Designing a minibinder against pathogenesis-related protein 1

The target is pathogenesis-related protein 1, a defence-associated protein of flowering plants. Its binding site combines an exposed strand with neighbouring helices and loops.

Target sequence: MKQRMTTEFCKMLLCSLMMITLGMANARHPDDWLHAHNGIRIQMGLPALAWDDKLADYAKWYANERRGDCRLEHSDTPFGENLAWADYDMKGSEAIQMWIDEVKDYDYNSNTCRVPDMCGHYTQVVWRNTARVGCARVKCHNGNTFFTCNYDPPGNFVGAKPF

Starting binder, 80 residues: QVAGEAILRLKRQPTDRANARLFRAAVREAVRVARNGEVRRIRFDFDPIEVSQELFEAGVSFIRSQPLPGLESLVFLNRR

This is the structural model for those sequences.
């Protein structure tokens, strides 16, 4: 599966099939937020999310609204929403992993979290009926990072299990 | 795992004054636990809107002004 042509790729045999890459794969999409969600969802037997440009546009708009103060505050949205803030150039995949890591505190049988209200990022990521996601990351004016993902349909209904 | 992560989970309080007091205490605790050099990341599970933006920024600044060998990053995740 992993096949590579040298540059100039004037190797023709594979010229038309080949992808240029290197540094490139990482540089083309240093952060694959959809795949970060779908890695855990597929592993758990859940339907994969689809990327939704309208959700991503909403996320981008809201992240830009926060650039001035970088305040970690939910937007007024009918979608599900996960947020993260960091004082370094945090990648979106890092934020998503921190949300997923809440599973360590989550007890599925009782649908509870060891610390109340602290597992809801994870439960949104693995919410079976959520079908679409869109995210954005911005560097705030003060250099901090703000990251947001929006989910449709929203998850985390009170009393309901994510799957 | 190698270098550790300290997670401070702050329970929401009924008043703004109590949330501010709790946040200040959490900032002091963060410095205390990071002083020994074994903490690379401090994560707060806390809604910063429960305190003024001025206090939030002051708390972050205070942590960063301390001699905390090994500390690389601060992260905040709001409650969900």
């Amino acid at each position: 599966m992993k096949q590579r042509m040298t540059t100039e790729f004037c190797k023709m045999l594979l010229c038309s099939l080949m992808m240029i890459t290197l540094g490139m794969a990482n540089a083309r999409h240093p952060d694959d937020w959809l795949h970060a969600h779908n890695g855990i969802r597929i592993q758990m037997g859940l339907p994969a999310l689809a990327w939704d440009d309208k959700l991503a546009d909403y996320a981008k708009w809201y992240a830009n609204e926060r650039r001035g103060d970088c305040r970690l505050e939910h937007s007024d949205t009918p979608f599900g929403e996960n947020l993260a803030w960091a004082d370094y150039d945090m990648k979106g995949s890092e934020a998503i992993q921190m949300w997923i890591d809440e599973v360590k505190d989550y007890d599925y049988n009782s649908n509870t979290c060891r610390v109340p209200d602290m597992c809801g990022h994870y439960t949104q990521v693995v919410w079976r009926n959520t079908a679409r996601v869109g995210c954005a990351r911005v560097k705030c004016h003060n250099g901090n990072t703000f990251f947001t993902c929006n989910y449709d349909p929203p998850g985390n209904f009170v009393g309901a299990k994510p799957f | 795992q190698v270098a550790g992560e300290a997670i401070l989970r702050l329970k929401r309080q009924p008043t703004d004054r109590a949330n501010a007091r709790l946040f200040r205490a959490a900032v002091r605790e963060a410095v205390r636990v990071a002083r020994n050099g074994e903490v690379r990341r401090i994560r707060f599970d806390f809604d910063p809107i429960e305190v003024s933006q001025e206090l939030f920024e002051a708390g972050v600044s205070f942590i960063r002004s301390q001699p905390l060998p090994g500390l690389e990053s601060l992260v905040f995740l709001n409650r969900r």

All structures here, and every reported gain, loss or lack of change, are estimates from computation rather than measurements.

At the start, the binder's third strand pairs with the target's strand at Trp85 and Asp87. Its second helix lies alongside, and its first two strands reach target Asp105, Val115, Met98 and Met118. Each step mutates the current lead, initially this design, and is compared with it. Mutations carry forward only when the variant becomes the new lead.

What does V60N/L74Y/F76L/L77F do? It is expected to hurt badly, and no reliable binding arrangement emerges. In the current lead, binder Val60 and Phe76 rest on target Trp85, Leu74 on target Asp87, and Leu77 on target Ala84 and Trp99. Reshaping so much of this largely nonpolar face may spoil its fit, but no single mutation can be blamed.

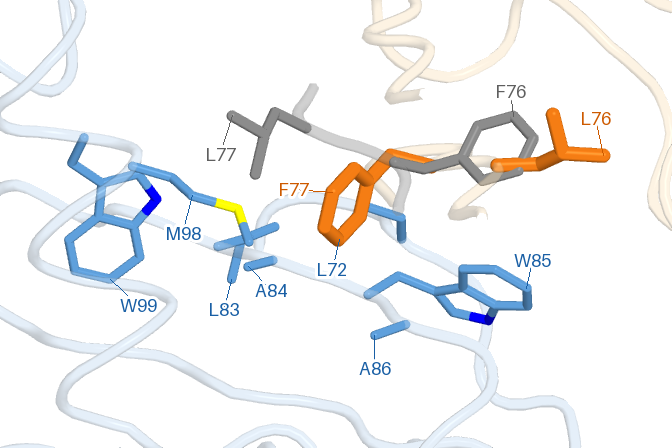
L77F and F76L, overlaid on the earlier design's pose near target Ala84, Trp85 and Trp99, with old side chains gray, new ones orange and target residues blue. Throughout, dashed lines are the polar contacts of just the one model drawn; only those that persist from model to model count as bonds in the text.

How does F56Y/N78Y/R80M fare? The change is computed to be strongly unfavorable, leaving the binder's placement uncertain. Binder Phe56 originally meets target Trp85, Asn78 meets target Leu72 and His121, and Arg80 meets target His74. An added hydroxyl at 56 or a bulky ring at 78 might be hard to accommodate.

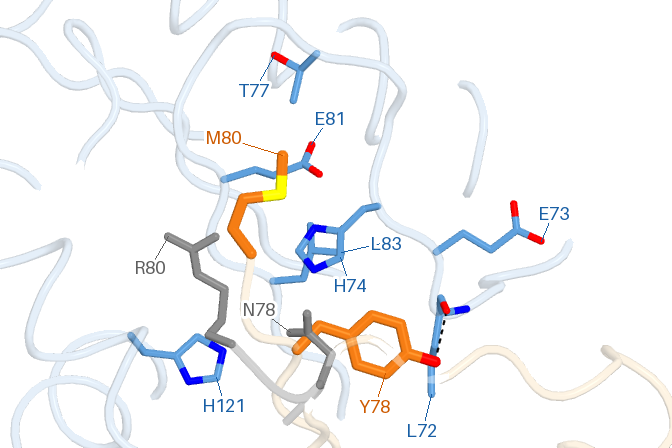
N78Y and R80M near target Leu72, His74 and His121.

What follows from D47G/S73R/N78Q/R79F? The modelled interaction gets stronger, and this variant becomes the current lead. Binder Gln78 keeps the contacts of asparagine, adds packing on target His74 and Leu83, and pairs its backbone with Leu83. Binder Phe79 gives up target Asp117 but lies against Met118, Gly120 and His121, with backbone hydrogen bonds to His74 and His121. Binder Arg73 stays on target Tyr88, while Gly47 grazes target Met118. Longer strand pairing and a well-seated ring plausibly contribute, though neither is tested alone.

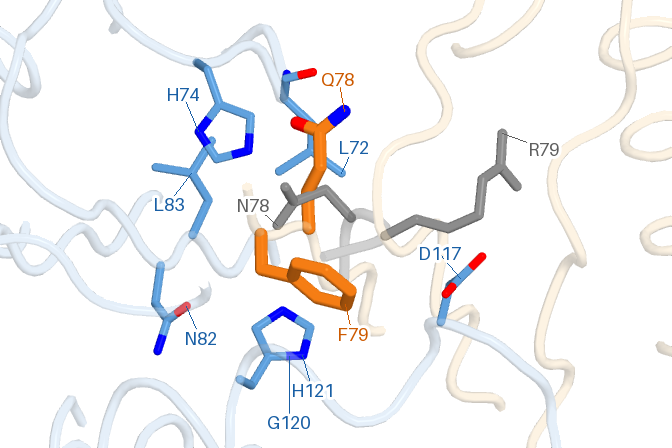
N78Q and R79F beside target His74, Leu83, Gly120 and His121.

What about R9L/R43Y/R73F/L74M? The modelled interaction gets much weaker. Leucine at binder position 9 cannot keep arginine's salt bridge to target Asp105, and binder Tyr43 only brushes target Met98, where arginine packed. Binder Phe73 and Met74 retain their contacts with target Tyr88 and Asp87, respectively. Stripping away three positive charges may be costly beside this site's acidic residues.

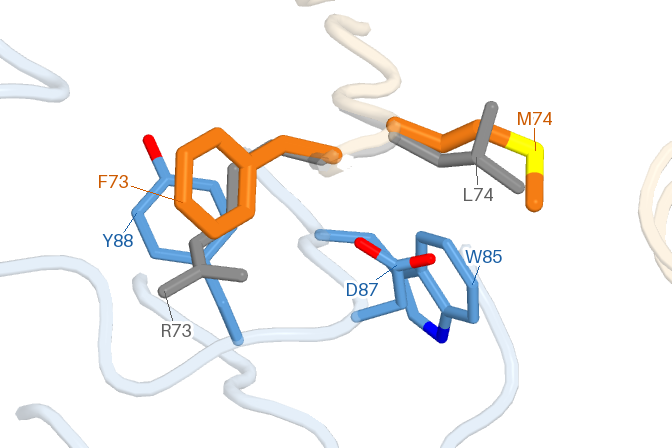
L74M and R73F near target Trp85, Asp87 and Tyr88.

What is the effect of K11P alone? It is expected to help, and it joins the current lead. Lysine in this binder loop has no lasting target contact, and proline only skims target Pro116 and Met118. Such light contact explains little, so the benefit may come from proline stiffening the loop.

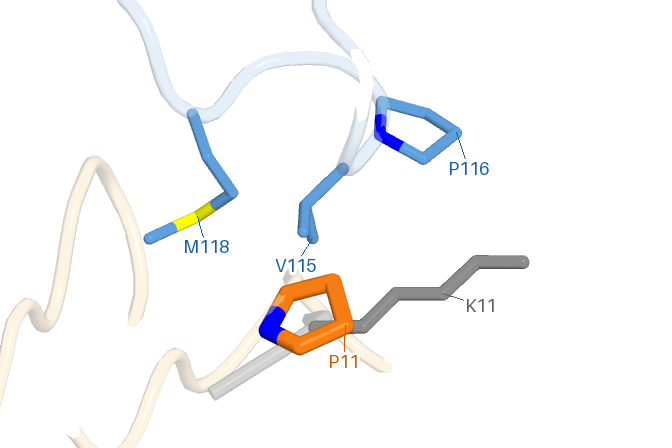
K11P near target Val115, Pro116 and Met118.

How does L10A/R64Q/L74A turn out? It is computed to be very unfavorable, with no dependable model of the complex. Binder Leu10 was only marginally near target Met118, but Arg64 formed a salt bridge with target Asp87, and Leu74 covered target Trp85 and Asp87. Removing both charge and bulk there could undermine this end of the interface.

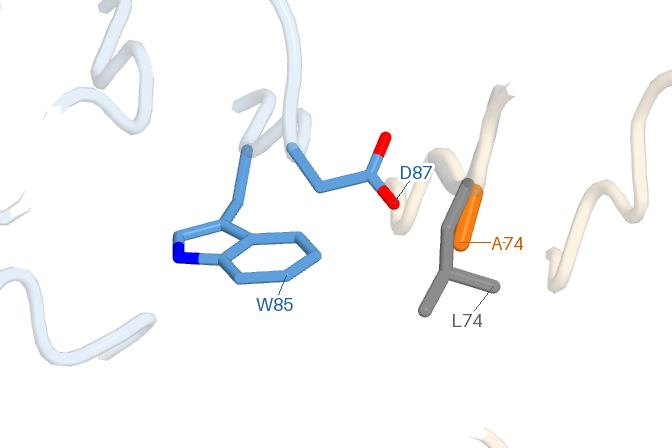
L74A beside target Trp85 and Asp87.

What happens with R9F/L77M/R80F? A large weakening of the modelled interaction follows. Binder Phe9 still touches target Val115 and Met118, but the salt bridge to Asp105 is gone. Binder Met77 exchanges target Ala84 for His121. In the binder's tail, Phe80 stays against target His74 but lacks the hydrogen bonds that Arg80 made to target Ser75 and Asn156. These lost polar links may outweigh the new packing.

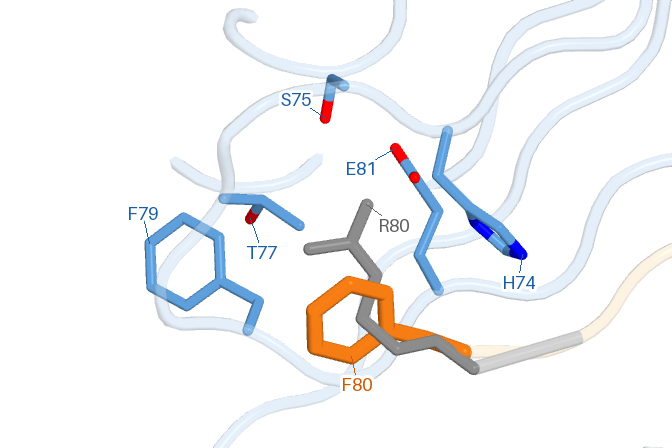
R80F near target His74, Ser75 and Glu81.

Where does R9K/R41M/L74Y/R80Q lead? This set is expected to hurt considerably. Binder Lys9 preserves the salt bridge to target Asp105, and Tyr74 keeps leucine's contacts. However, binder Met41 trades a salt bridge with target Glu94 for packing on Met98, and Gln80 loses hydrogen bonds to target His74 and Ser75. A new salt bridge from binder Arg43 to target Asp101 apparently does not compensate.

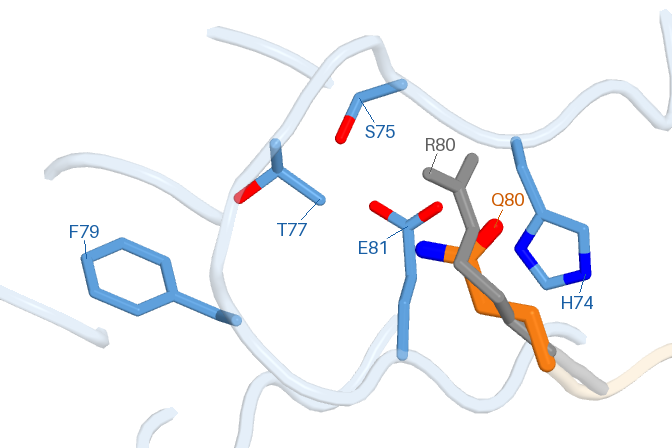
R80Q near target His74, Ser75 and Glu81.

Does E50R make a difference? Its computed effect is essentially neutral, so the current lead stands. Neither glutamate nor arginine at this binder loop position holds a steady target contact, which probably explains why reversing the charge matters so little.

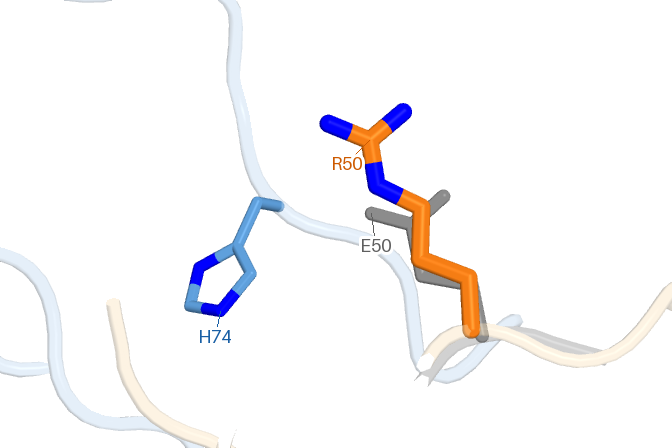
E50R, shown with target His74.

What comes of G47H/F76Y/Q78E/F79L? The combination is computed to be highly unfavorable, and the binder has no trustworthy placement. It enlarges binder Gly47 near target Met118, adds a hydroxyl near target Leu72 and Trp85, puts a negative charge by target Leu83, and removes the ring against target Gly120 and His121. Any of these might disturb the fit.

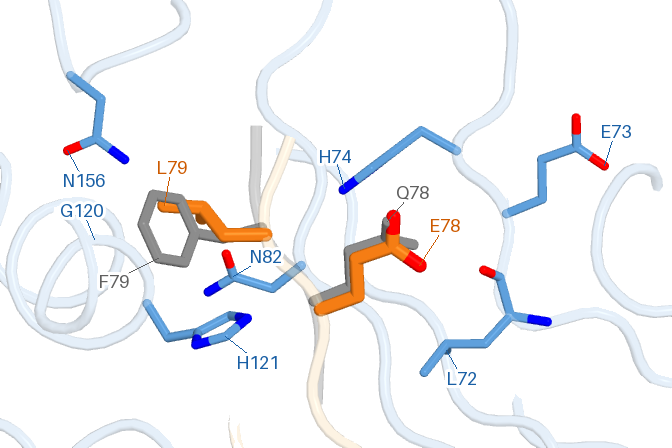
F79L and Q78E near target Leu72, His74, Gly120 and His121.

And F56M/F76L/F79Q? The modelled interaction gets weaker. Binder Met56 keeps target Leu72 but loses Trp85, whereas Leu76 still touches both. Binder Gln79 gains hydrogen bonds to the target backbone at Asp117 and Gly120 but no longer packs on Met118. The new bonds seem not to repay the loss of three aromatic rings.

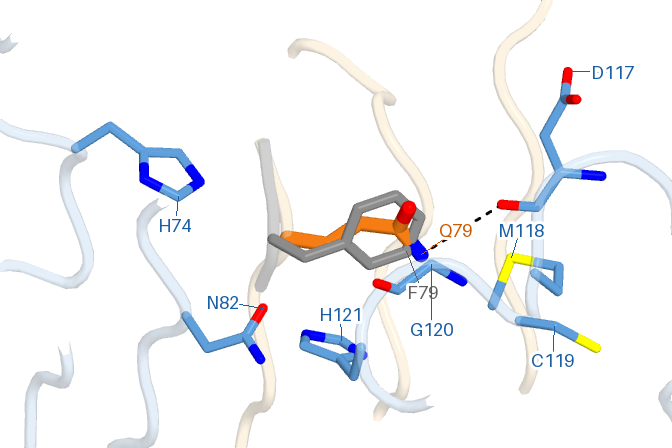
F79Q near target Asp117, Met118, Gly120 and His121.

How does Q53Y/Q78R/F79V compare? It is expected to hurt. Binder Tyr53 remains on target Arg71 and adds a hydrogen bond to the target's Asp69 backbone, while binder Arg78 adds one to the target's Leu72 backbone. The smaller Val79, however, falls short of target Met118. As with glutamine at binder position 79, that lost packing is a possible cause.

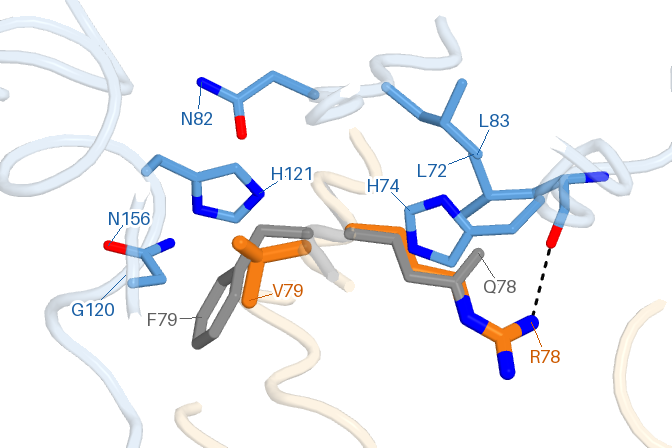
Q78R and F79V near target Leu72, His74, Gly120 and His121.

What does F76Y do by itself? It is computed to be sharply unfavorable. Tyrosine at this binder strand position keeps the packing and backbone pairing with target Trp85 but loses target Leu72. The only chemical difference is a hydroxyl, which suggests that this nonpolar spot has little room for it or no partner to satisfy it.

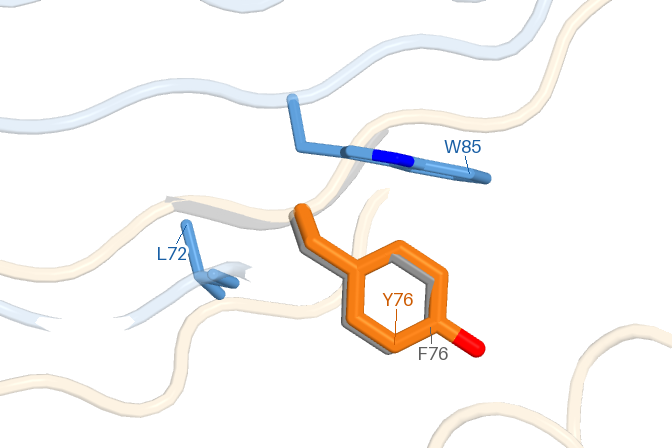
F76Y with target Leu72 and Trp85.

What results from R9Y/P11A/Q53N/Q78K? The modelled interaction is about unchanged, and the current lead stays. Binder Tyr9 replaces the salt bridge to target Asp105 with a hydrogen bond, and Ala11 lightly touches target Met118 but no longer Pro116. Binder Asn53 stays on target Arg71, and Lys78 reproduces glutamine's contacts. These positions appear to allow some variety, although opposing effects could be cancelling.

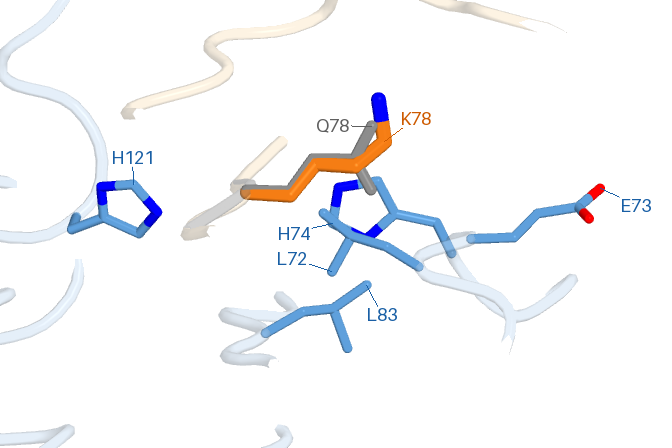
Q78K near target Leu72, His74, Leu83 and His121.

What does L8F/R12P/F23Y bring? The modelled interaction gets much stronger, making this the current lead. Binder Pro12 packs on target Asp117, where arginine had no steady contact. Binder positions 8 and 23, in the first strand and first helix, have no stable target contact before or after. Adjacent prolines may hold the loop in a useful shape, and the aromatic changes may steady the fold, but the contacts alone do not account for so large a gain.

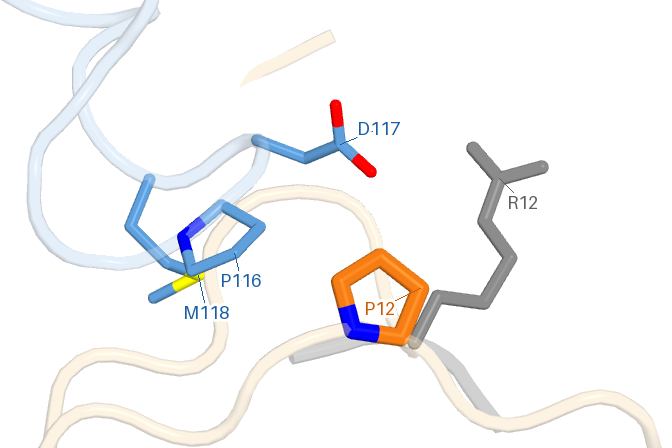
R12P beside target Pro116, Asp117 and Met118.

How does L74F perform? It is expected to hurt. Phenylalanine keeps the binder's hydrogen bonds to target Asp87 but loses leucine's packing on target Trp85. Binder Val60 also leaves that tryptophan, and Arg73 loses a salt bridge to target Glu94. The larger, flat side chain may unsettle its neighbours.

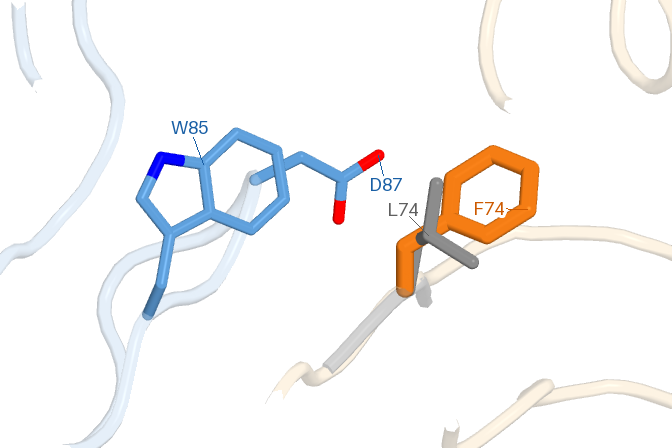
L74F next to target Trp85 and Asp87.

And L74K at the same position? The computed effect is strongly unfavorable. Binder Lys74 forms a salt bridge with target Asp87, but binder Arg64 loses its own, and position 74 no longer packs on target Trp85. Binder Phe76 also parts from target Leu72, and Arg80 from target Asn156. Lysine seems to displace an existing charge partner while giving up leucine's nonpolar fit.

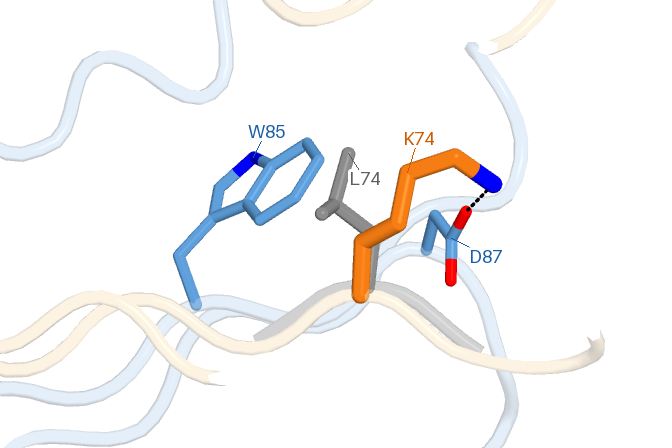
L74K next to target Trp85 and Asp87.

The best design overall carries L8F/K11P/R12P/F23Y/D47G/S73R/N78Q/R79F. It is predicted to bind far better than the start, with a confidently modelled interface.

Final binder: QVAGEAIFRLPPQPTDRANARLYRAAVREAVRVARNGEVRRIRFDFGPIEVSQELFEAGVSFIRSQPLPGLERLVFLQFR

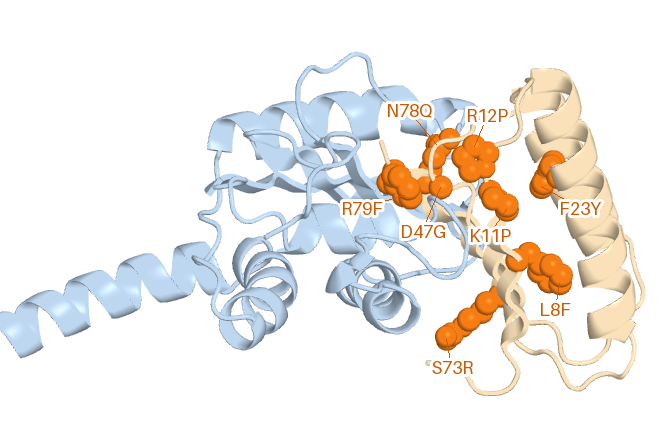
The whole final complex, with the target pale blue, the binder pale orange and side chains that differ from the start as orange spheres.

For this target, the predictions favor a binder strand that pairs with target Leu83, Trp85 and Asp87 and carries well-fitted nonpolar side chains. Single mutations support leucine at binder position 74 and phenylalanine at 76, both against target Trp85. Combined changes suggest keeping binder Phe56 and Val60 on that same tryptophan, Leu77 by target Met98 and Trp99, and Phe79 against target Met118, Gly120 and His121. Binder position 78 appears to suit a long polar side chain such as glutamine or lysine.

Around this core, the predictions favor binder Arg64 facing target Asp87, Arg41 and Arg73 facing target Glu94, and Arg80 bonding to the target loop around Ser75. Binder position 9 seems to need a polar partner for target Asp105. Proline is favored at binder position 11, and at 12 in company with Phe8 and Tyr23. They argue against a hydroxyl at binder position 76, a ring or a charge at 74, and trading packing for extra polar contacts.